A tryptophan on one of its helices is the most distinctive residue of this site on aminoglycoside phosphotransferase from Mycobacterium. The binder is a 93-residue minibinder that lays two helices against the site. Every structure and binding effect described here is computed, with nothing measured.

Target sequence: MGVLERADDLAVRVFWFLGDHWLGHRSPTDEEVGELRAAAFQFSEEEAHGYDPLVARACDMATAVLELLSPLRTPDSVAKLKDASDAYQQARLR

Starting binder: SFISLEKLVYYIIKALYKKFGKISKSEVLSLGYKLQRAIEEDEDDGEVEFEVDEEELEGMDLDELKEALERFGNPRTAKKILEIVKEVIKKHQ

Computed backbone of the complex, before any changes:
Amino acid sequence: MGVLERADDLAVRVFWFLGDHWLGHRSPTDEEVGELRAAAFQFSEEEAHGYDPLVARACDMATAVLELLSPLRTPDSVAKLKDASDAYQQARLR
Amino acid sequence: SFISLEKLVYYIIKALYKKFGKISKSEVLSLGYKLQRAIEEDEDDGEVEFEVDEEELEGMDLDELKEALERFGNPRTAKKILEIVKEVIKKHQ
């Protein structure tokens, strides 16, 4: 799977996760959390230093996912993820 | 009443997904951006005047959502949303 395909995959998972769980009033299942974490972690591990602005936005998104799903989560973590997702989408459509 | 821009975009895309099964990853992202832009052009503060509460909106299929937008939405915003929705419908026929 190419880096762009993995970045789009992460972005789509974030879109549905935020909609289903933040906006849609349903708690995520352990499976949904695990899948999102794995997508973010594997992407970040494999694409540690994207120099492409689009890859950089995907890395920001992955970082925000891992923060949200970690003990370091703050009240602002969801908003940070939403901002990172918006930034990725804007860069993706350039 | 008002609903957040983000919730409206989510429910529109969810309704399209329910109607056509899976839509591609790139199409979801493109739709998210297009819908957000269309709504932001005519709606202040990231909130949309819409006389359908969220519980009603959550339960709607695509046809119900289209009708609700026509009857209860800001006419300019509804027109832009429906143009985008019509393009998706045409693509997936």

The binder's first helix faces the target's tryptophan, W16, along with F15, G19, D20 and L23. Its second runs past target D8 to V12 and reaches Q89 and L93. Each trial edits the current lead, initially the starting design, and is compared with it.

## Trial 1: Q36M

Q36, on the binder's second helix, only grazes target K82 and D86. Following Q36M, the binder is predicted to bind about as strongly as before. Methionine finds no stable contact, and although binder K14 gains a salt bridge to target D20, the edit is not kept.

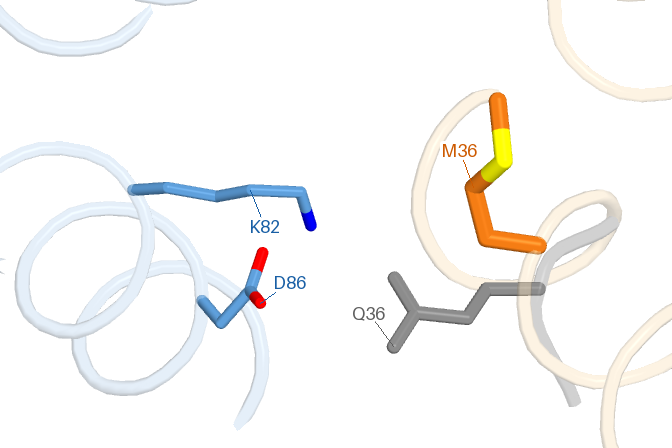
Q36M near target K82 and D86, with the old side chain gray, the new one orange and target residues blue. In every panel, a dashed line is a polar contact in that particular model; the text goes by what most predictions agree on, which may be fewer bonds.

## Trial 2: Y10L/L29Q

Y10, on the first helix, rests on target W16 and G19 and hydrogen-bonds to D20. L29, on the second, sits against target D8, A11, V12 and Q89. Relative to the current lead, Y10L/L29Q lowers predicted affinity. No reliable bound arrangement emerges. Losing either the ring or the nonpolar leucine could be responsible.

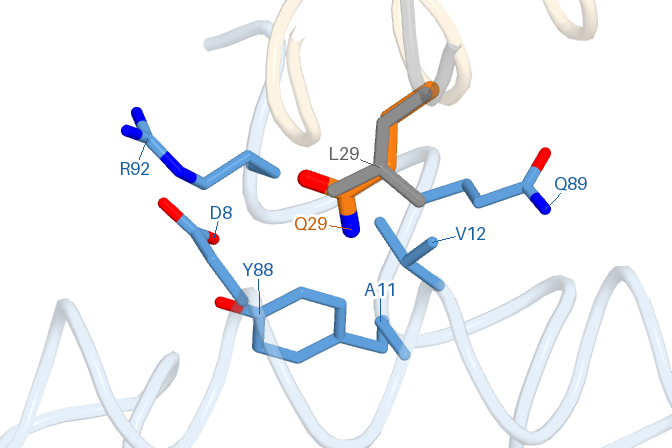
L29Q with target D8, A11, V12 and Q89.

## Trial 3: V28W

V28, on the second helix, lies against target F15. What V28W produces is weaker predicted binding. The binder's placement becomes uncertain, probably because tryptophan is too large for the space valine occupies.

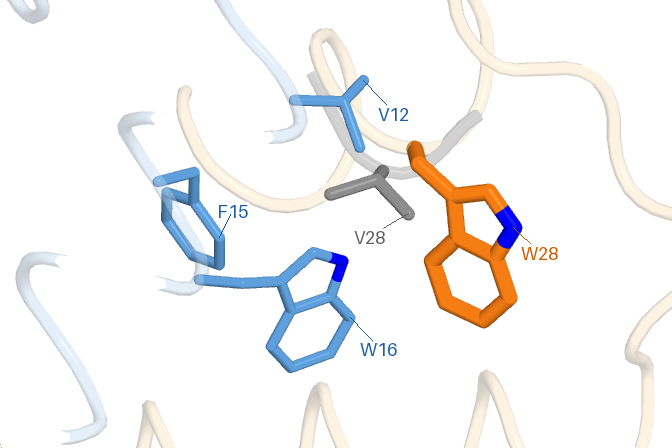
V28W beside target V12, F15 and W16.

## Trial 4: Y17F/E58I

Y17, on the first helix, touches target W16, while E58, on the third, has no lasting target contact. Predicted engagement by the Y17F/E58I variant persists essentially unchanged. F17 still meets W16, I58 stays clear of the target, and binder E6 gains a salt bridge to target K82. The tyrosine hydroxyl seems dispensable, but neither edit is carried forward.

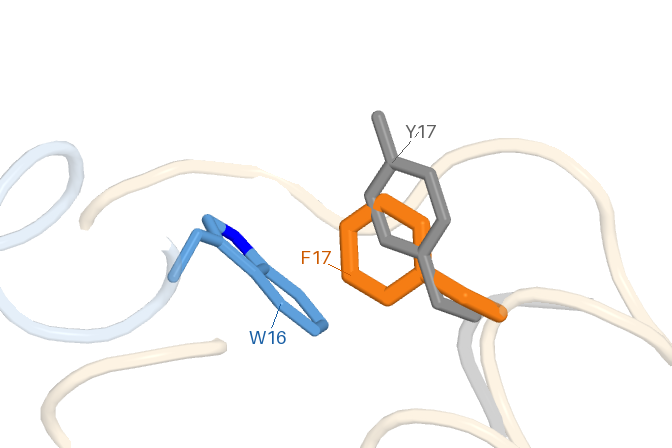
Y17F next to target W16.

## Trial 5: Y11M/L29R

Y11, on the first helix, brushes target L23, and L29 covers the patch around target A11 and V12. Y11M/L29R in the binder weakens predicted binding. The complex cannot be modelled with confidence. A charge on that greasy patch is a plausible cause, though Y11M may contribute.

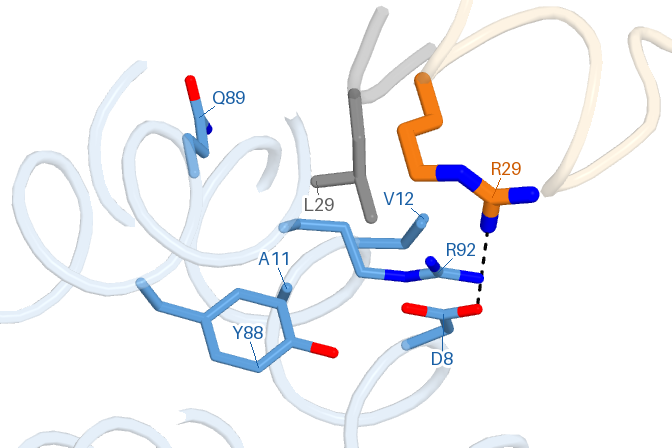
L29R among target D8, A11, V12, Q89 and R92.

## Trial 6: E6L/K14E

On the first helix, E6 contacts target K82 and K14 leans on target W16. With E6L/K14E in place, the binder is predicted to underperform the current lead. Its position on the target is unresolved. The pair removes an acid near target K82 and adds one near D20, and either could be unfavorable.

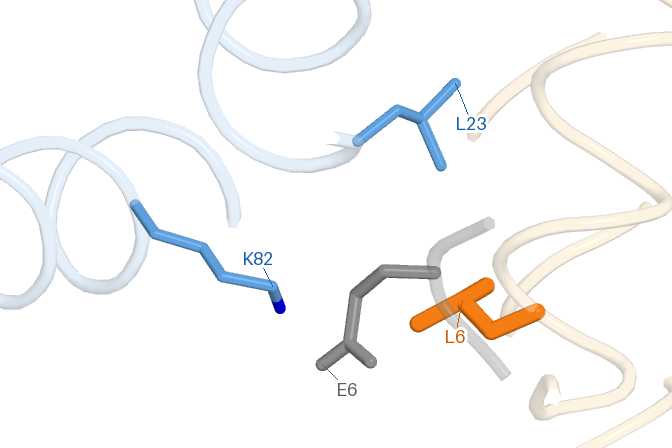
E6L with target L23 and K82.

## Trial 7: L29K

This edit changes only the leucine facing target D8, A11, V12 and Q89. Following L29K, the binder is expected to bind more weakly. No dependable binding geometry results, and here the loss belongs to position 29 alone. The nearby target D8 apparently cannot compensate for putting a charge against alanine and valine.

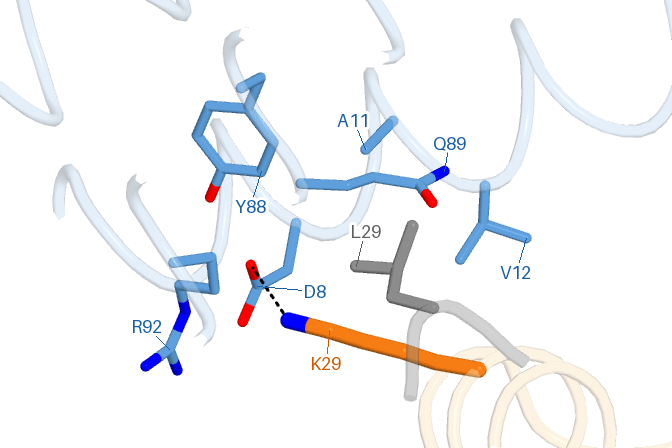
L29K facing target D8, A11, V12 and Q89.

## Trial 8: Y10F

Y10 lies on target W16 and G19, with its hydroxyl available to bond to D20. With the current lead as the baseline, Y10F raises predicted affinity. The hydrogen bond goes, but the ring now contacts target F15 as well as W16, G19 and D20. Binder K14 forms a salt bridge with target D20, despite also nearing the like-charged R26, and binder K7 hydrogen-bonds to the backbone of target L23.

Glycine's lack of a side chain leaves a hollow on a helix, and a plain ring probably settles over G19 more easily without a hydroxyl to satisfy. This variant becomes the current lead.

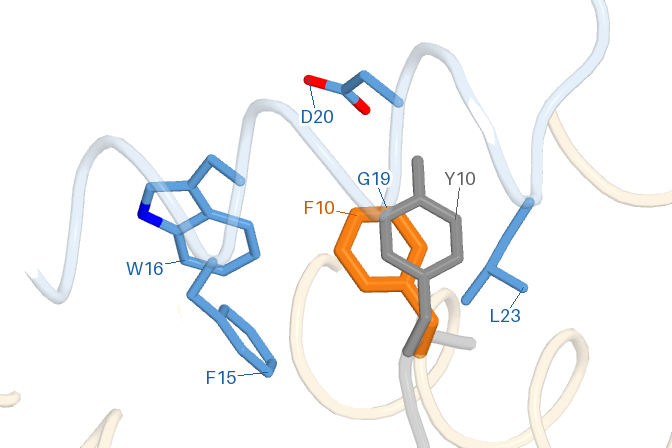
Y10F with target F15, W16, G19, D20 and L23.

## Trial 9: F10L/E54D

F10 spans target F15, W16, G19 and D20, while E54, on the third helix, skims target G24 and H25. What F10L/E54D produces is much weaker predicted binding. The model offers no trustworthy complex. As in trial 2, leucine may cover the hollow less well than a flat ring, but again it is not the only edit.

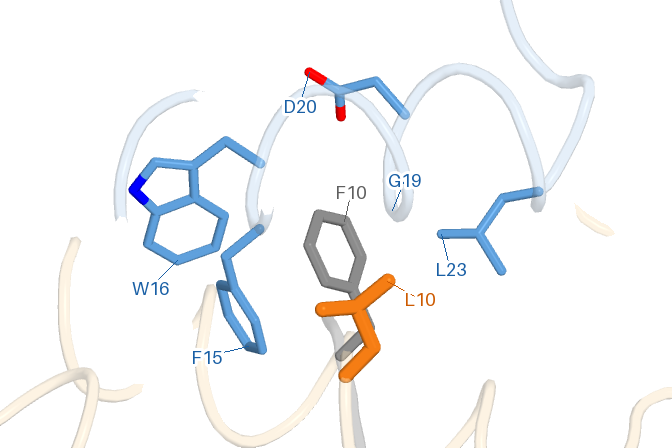
F10L with target F15, W16, G19 and D20.

## Trial 10: E6L

In the current lead, E6 rests against target L23. Predicted engagement by the E6L variant wanes sharply, and the binder has no well-defined placement. The contact with L23 does not explain this, since leucine should suit such a neighbor. Losing an attraction to nearby target K82 is one possibility.

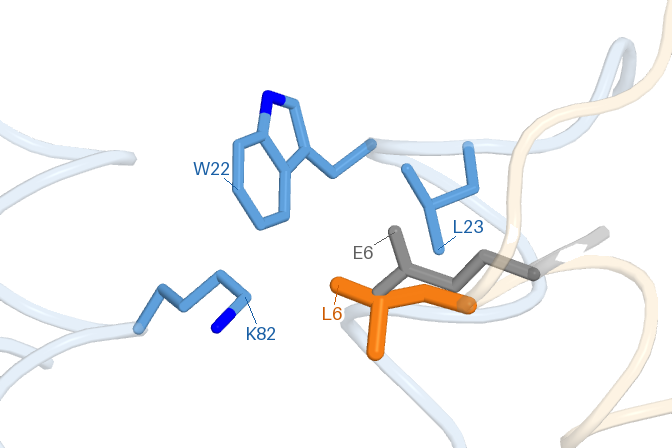
E6L near target W22, L23 and K82.

## Trial 11: K7E/F10Q

K7 hydrogen-bonds to the backbone of target L23, and F10 lies beside target F15 and W16. K7E/F10Q in the binder greatly weakens predicted binding. No convincing docked structure remains. Glutamate cannot donate lysine's hydrogen bond and glutamine is a polar substitute for a ring, so both edits are suspect.

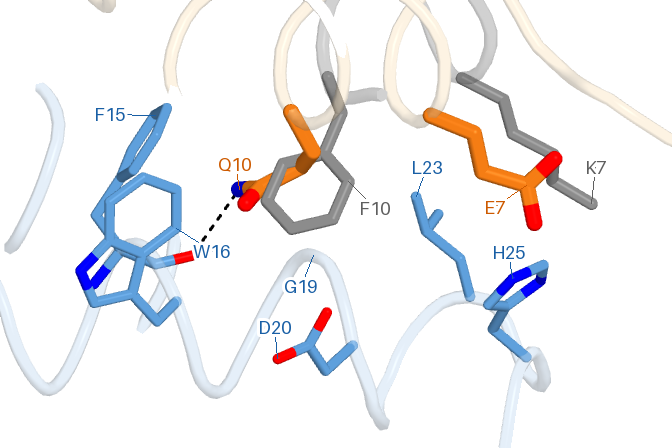
K7E/F10Q with target F15, W16, G19, D20, L23 and H25.

## Trial 12: K25P/G32R

K25, at the start of the second helix, touches target V12 and forms a salt bridge with D9. G32, two turns along, scarcely reaches target F15 and Q89. With K25P/G32R in place, the binder is predicted to outperform the current lead by a wide margin.

P25 gives up the salt bridge and nestles against target D8 and V12. R32 lies along target F15 and Q89, hydrogen-bonds to S85 and Q89, and forms a salt bridge with D86. Elsewhere, binder V28 shifts from target W16 to V12 and binder K7 loses its backbone bond. Arginine appears to fill an empty space while reaching polar partners, and proline is well tolerated in a helix's first turn. Their separate contributions are unknown, and both pass into the current lead.

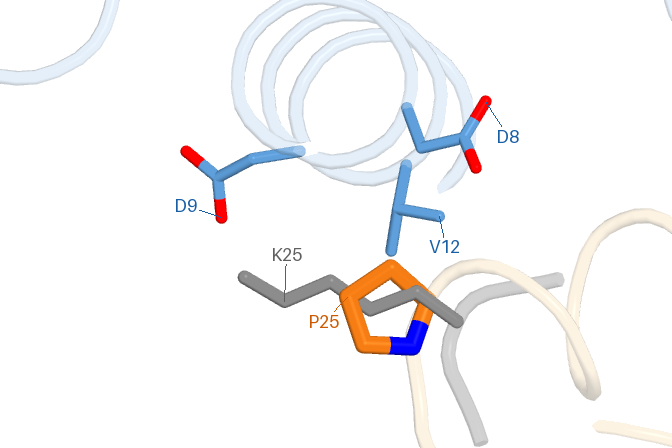
K25P against target D8, D9 and V12.

## Trial 13: F10M/Y17W

Binder F10 and Y17 both contact target W16, and F10 also meets F15, G19 and D20. Following F10M/Y17W, the binder is predicted to bind far more weakly. W17 still touches target W16, but M10 keeps only W16 and G19, and binder E6, P25 and V28 lose contacts too. A flexible chain replacing one ring, or added bulk at the other, may unsettle the fit.

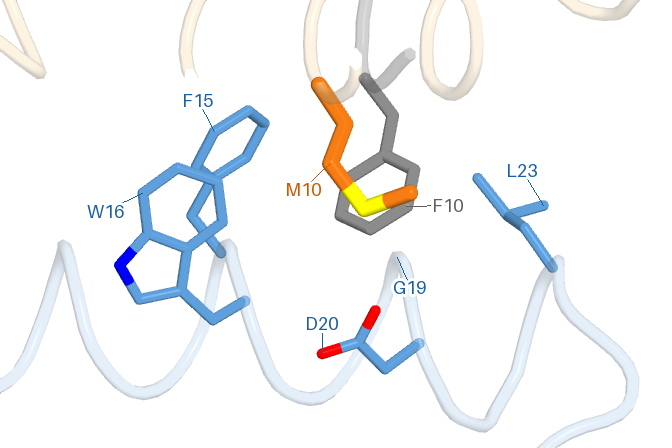
F10M with target F15, W16, G19 and D20.

## Trial 14: F10M/K14Q

F10 sits over target G19, while K14 lies on target W16 and pairs with D20. Against the current lead, F10M/K14Q lowers predicted affinity substantially. M10 reaches target F15, W16, G19 and L23, and Q14 retains W16 without the salt bridge. Target Q89 gains a bond to the backbone of binder L29 but loses those to R32 and Q36. The shared methionine casts suspicion on position 10, though the lost charge pair could also matter.

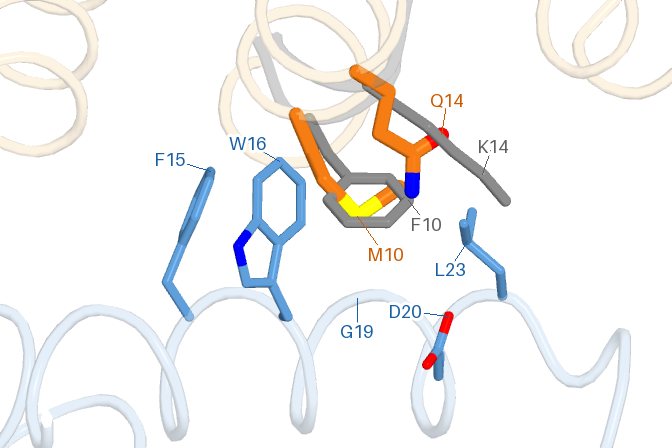
F10M/K14Q with target F15, W16, G19, D20 and L23.

## Trial 15: I13N/L29W

I13, on the first helix, presses on target F15 and W16, and L29 on target D8, A11 and V12. What I13N/L29W produces is far weaker predicted binding. The binder can no longer be positioned reliably. Asparagine brings a polar group into an aromatic patch and tryptophan may crowd leucine's space; either could suffice.

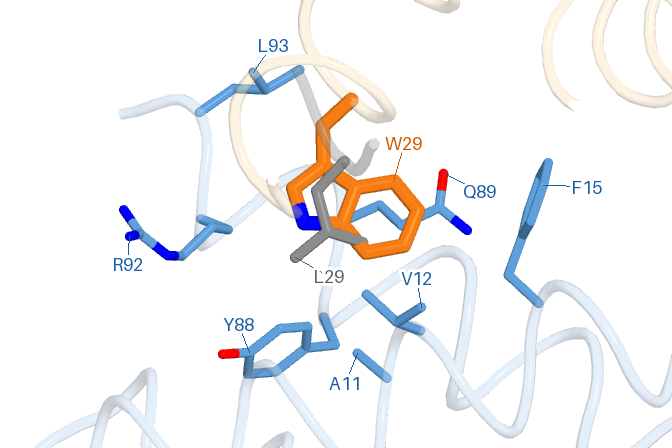
L29W near target A11, V12, F15 and Q89.

## Trial 16: V28I/E54Q

V28 contacts target V12 and F15, while E54 lightly touches target L23, G24 and H25. Predicted engagement by the V28I/E54Q variant intensifies. I28 keeps valine's partners, and Q54 hydrogen-bonds to the backbone of target L23. One extra carbon may improve the fit where tryptophan seemed too large, and an amide can donate a bond that a carboxylate cannot. Neither edit is tested alone, and both enter the current lead.

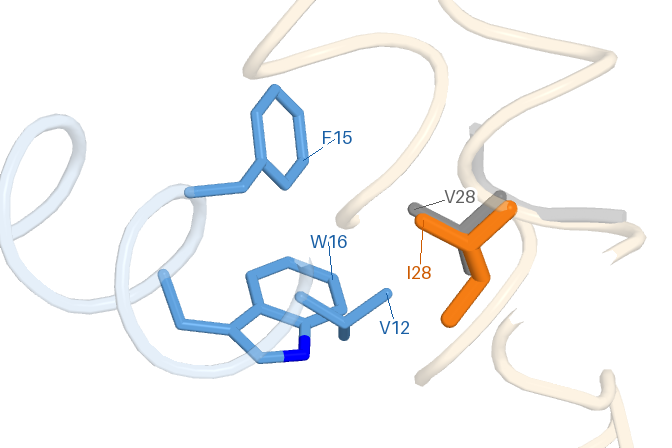
V28I with target V12, F15 and W16.

## Trial 17: F2Y/S30E

F2, on the binder's first strand, makes no consistent target contact, and S30, on the second helix, grazes target L93. F2Y/S30E in the binder leaves predicted binding about as it is. Y2 stays away and E30 remains marginal, while binder Y33 loses contact with target Q89. Both positions seem peripheral, and the edits are not kept.

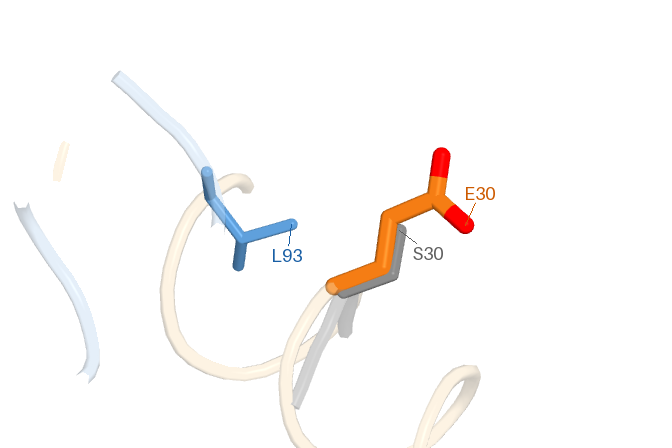
S30E near target L93.

## The design and its target

The best design is that of trial 16, carrying Y10F/K25P/V28I/G32R/E54Q. It is predicted to bind far better than the start, with a confidently modelled interface.

Final binder: SFISLEKLVFYIIKALYKKFGKISPSEILSLRYKLQRAIEEDEDDGEVEFEVDQEELEGMDLDELKEALERFGNPRTAKKILEIVKEVIKKHQ

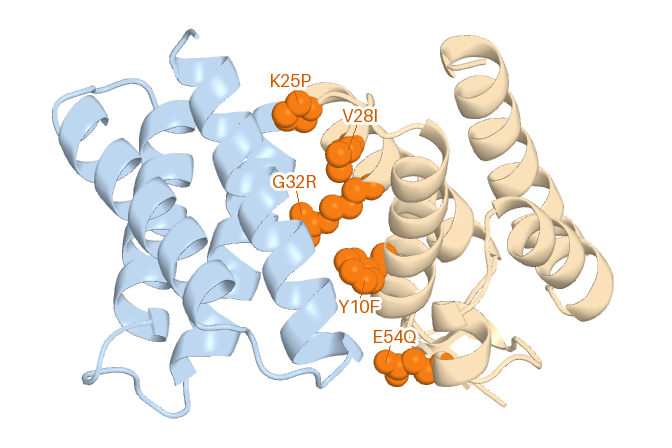
The final complex, with the target pale blue, the binder pale orange and side chains that differ from the start as orange spheres.

The predictions favor nonpolar cover for target V12, F15, W16 and G19. That means phenylalanine at binder position 10, isoleucine at 13, a ring such as tyrosine or phenylalanine at 17, and medium aliphatic side chains at 28 and 29, with proline accepted at 25.

Around this core, the favored design matches the target's polar groups: binder E6 with target K82, K14 with D20, R32 with S85, D86 and Q89, Q36 with Q89, and Q54 with the L23 backbone.

Single edits argue against leucine at binder position 6, tryptophan at 28 and lysine at 29. Paired edits suggest, less firmly, avoiding nonaromatic residues at 10, a polar residue at 13, loss of the positive charge at 7 or 14, and other polar or bulky replacements for L29.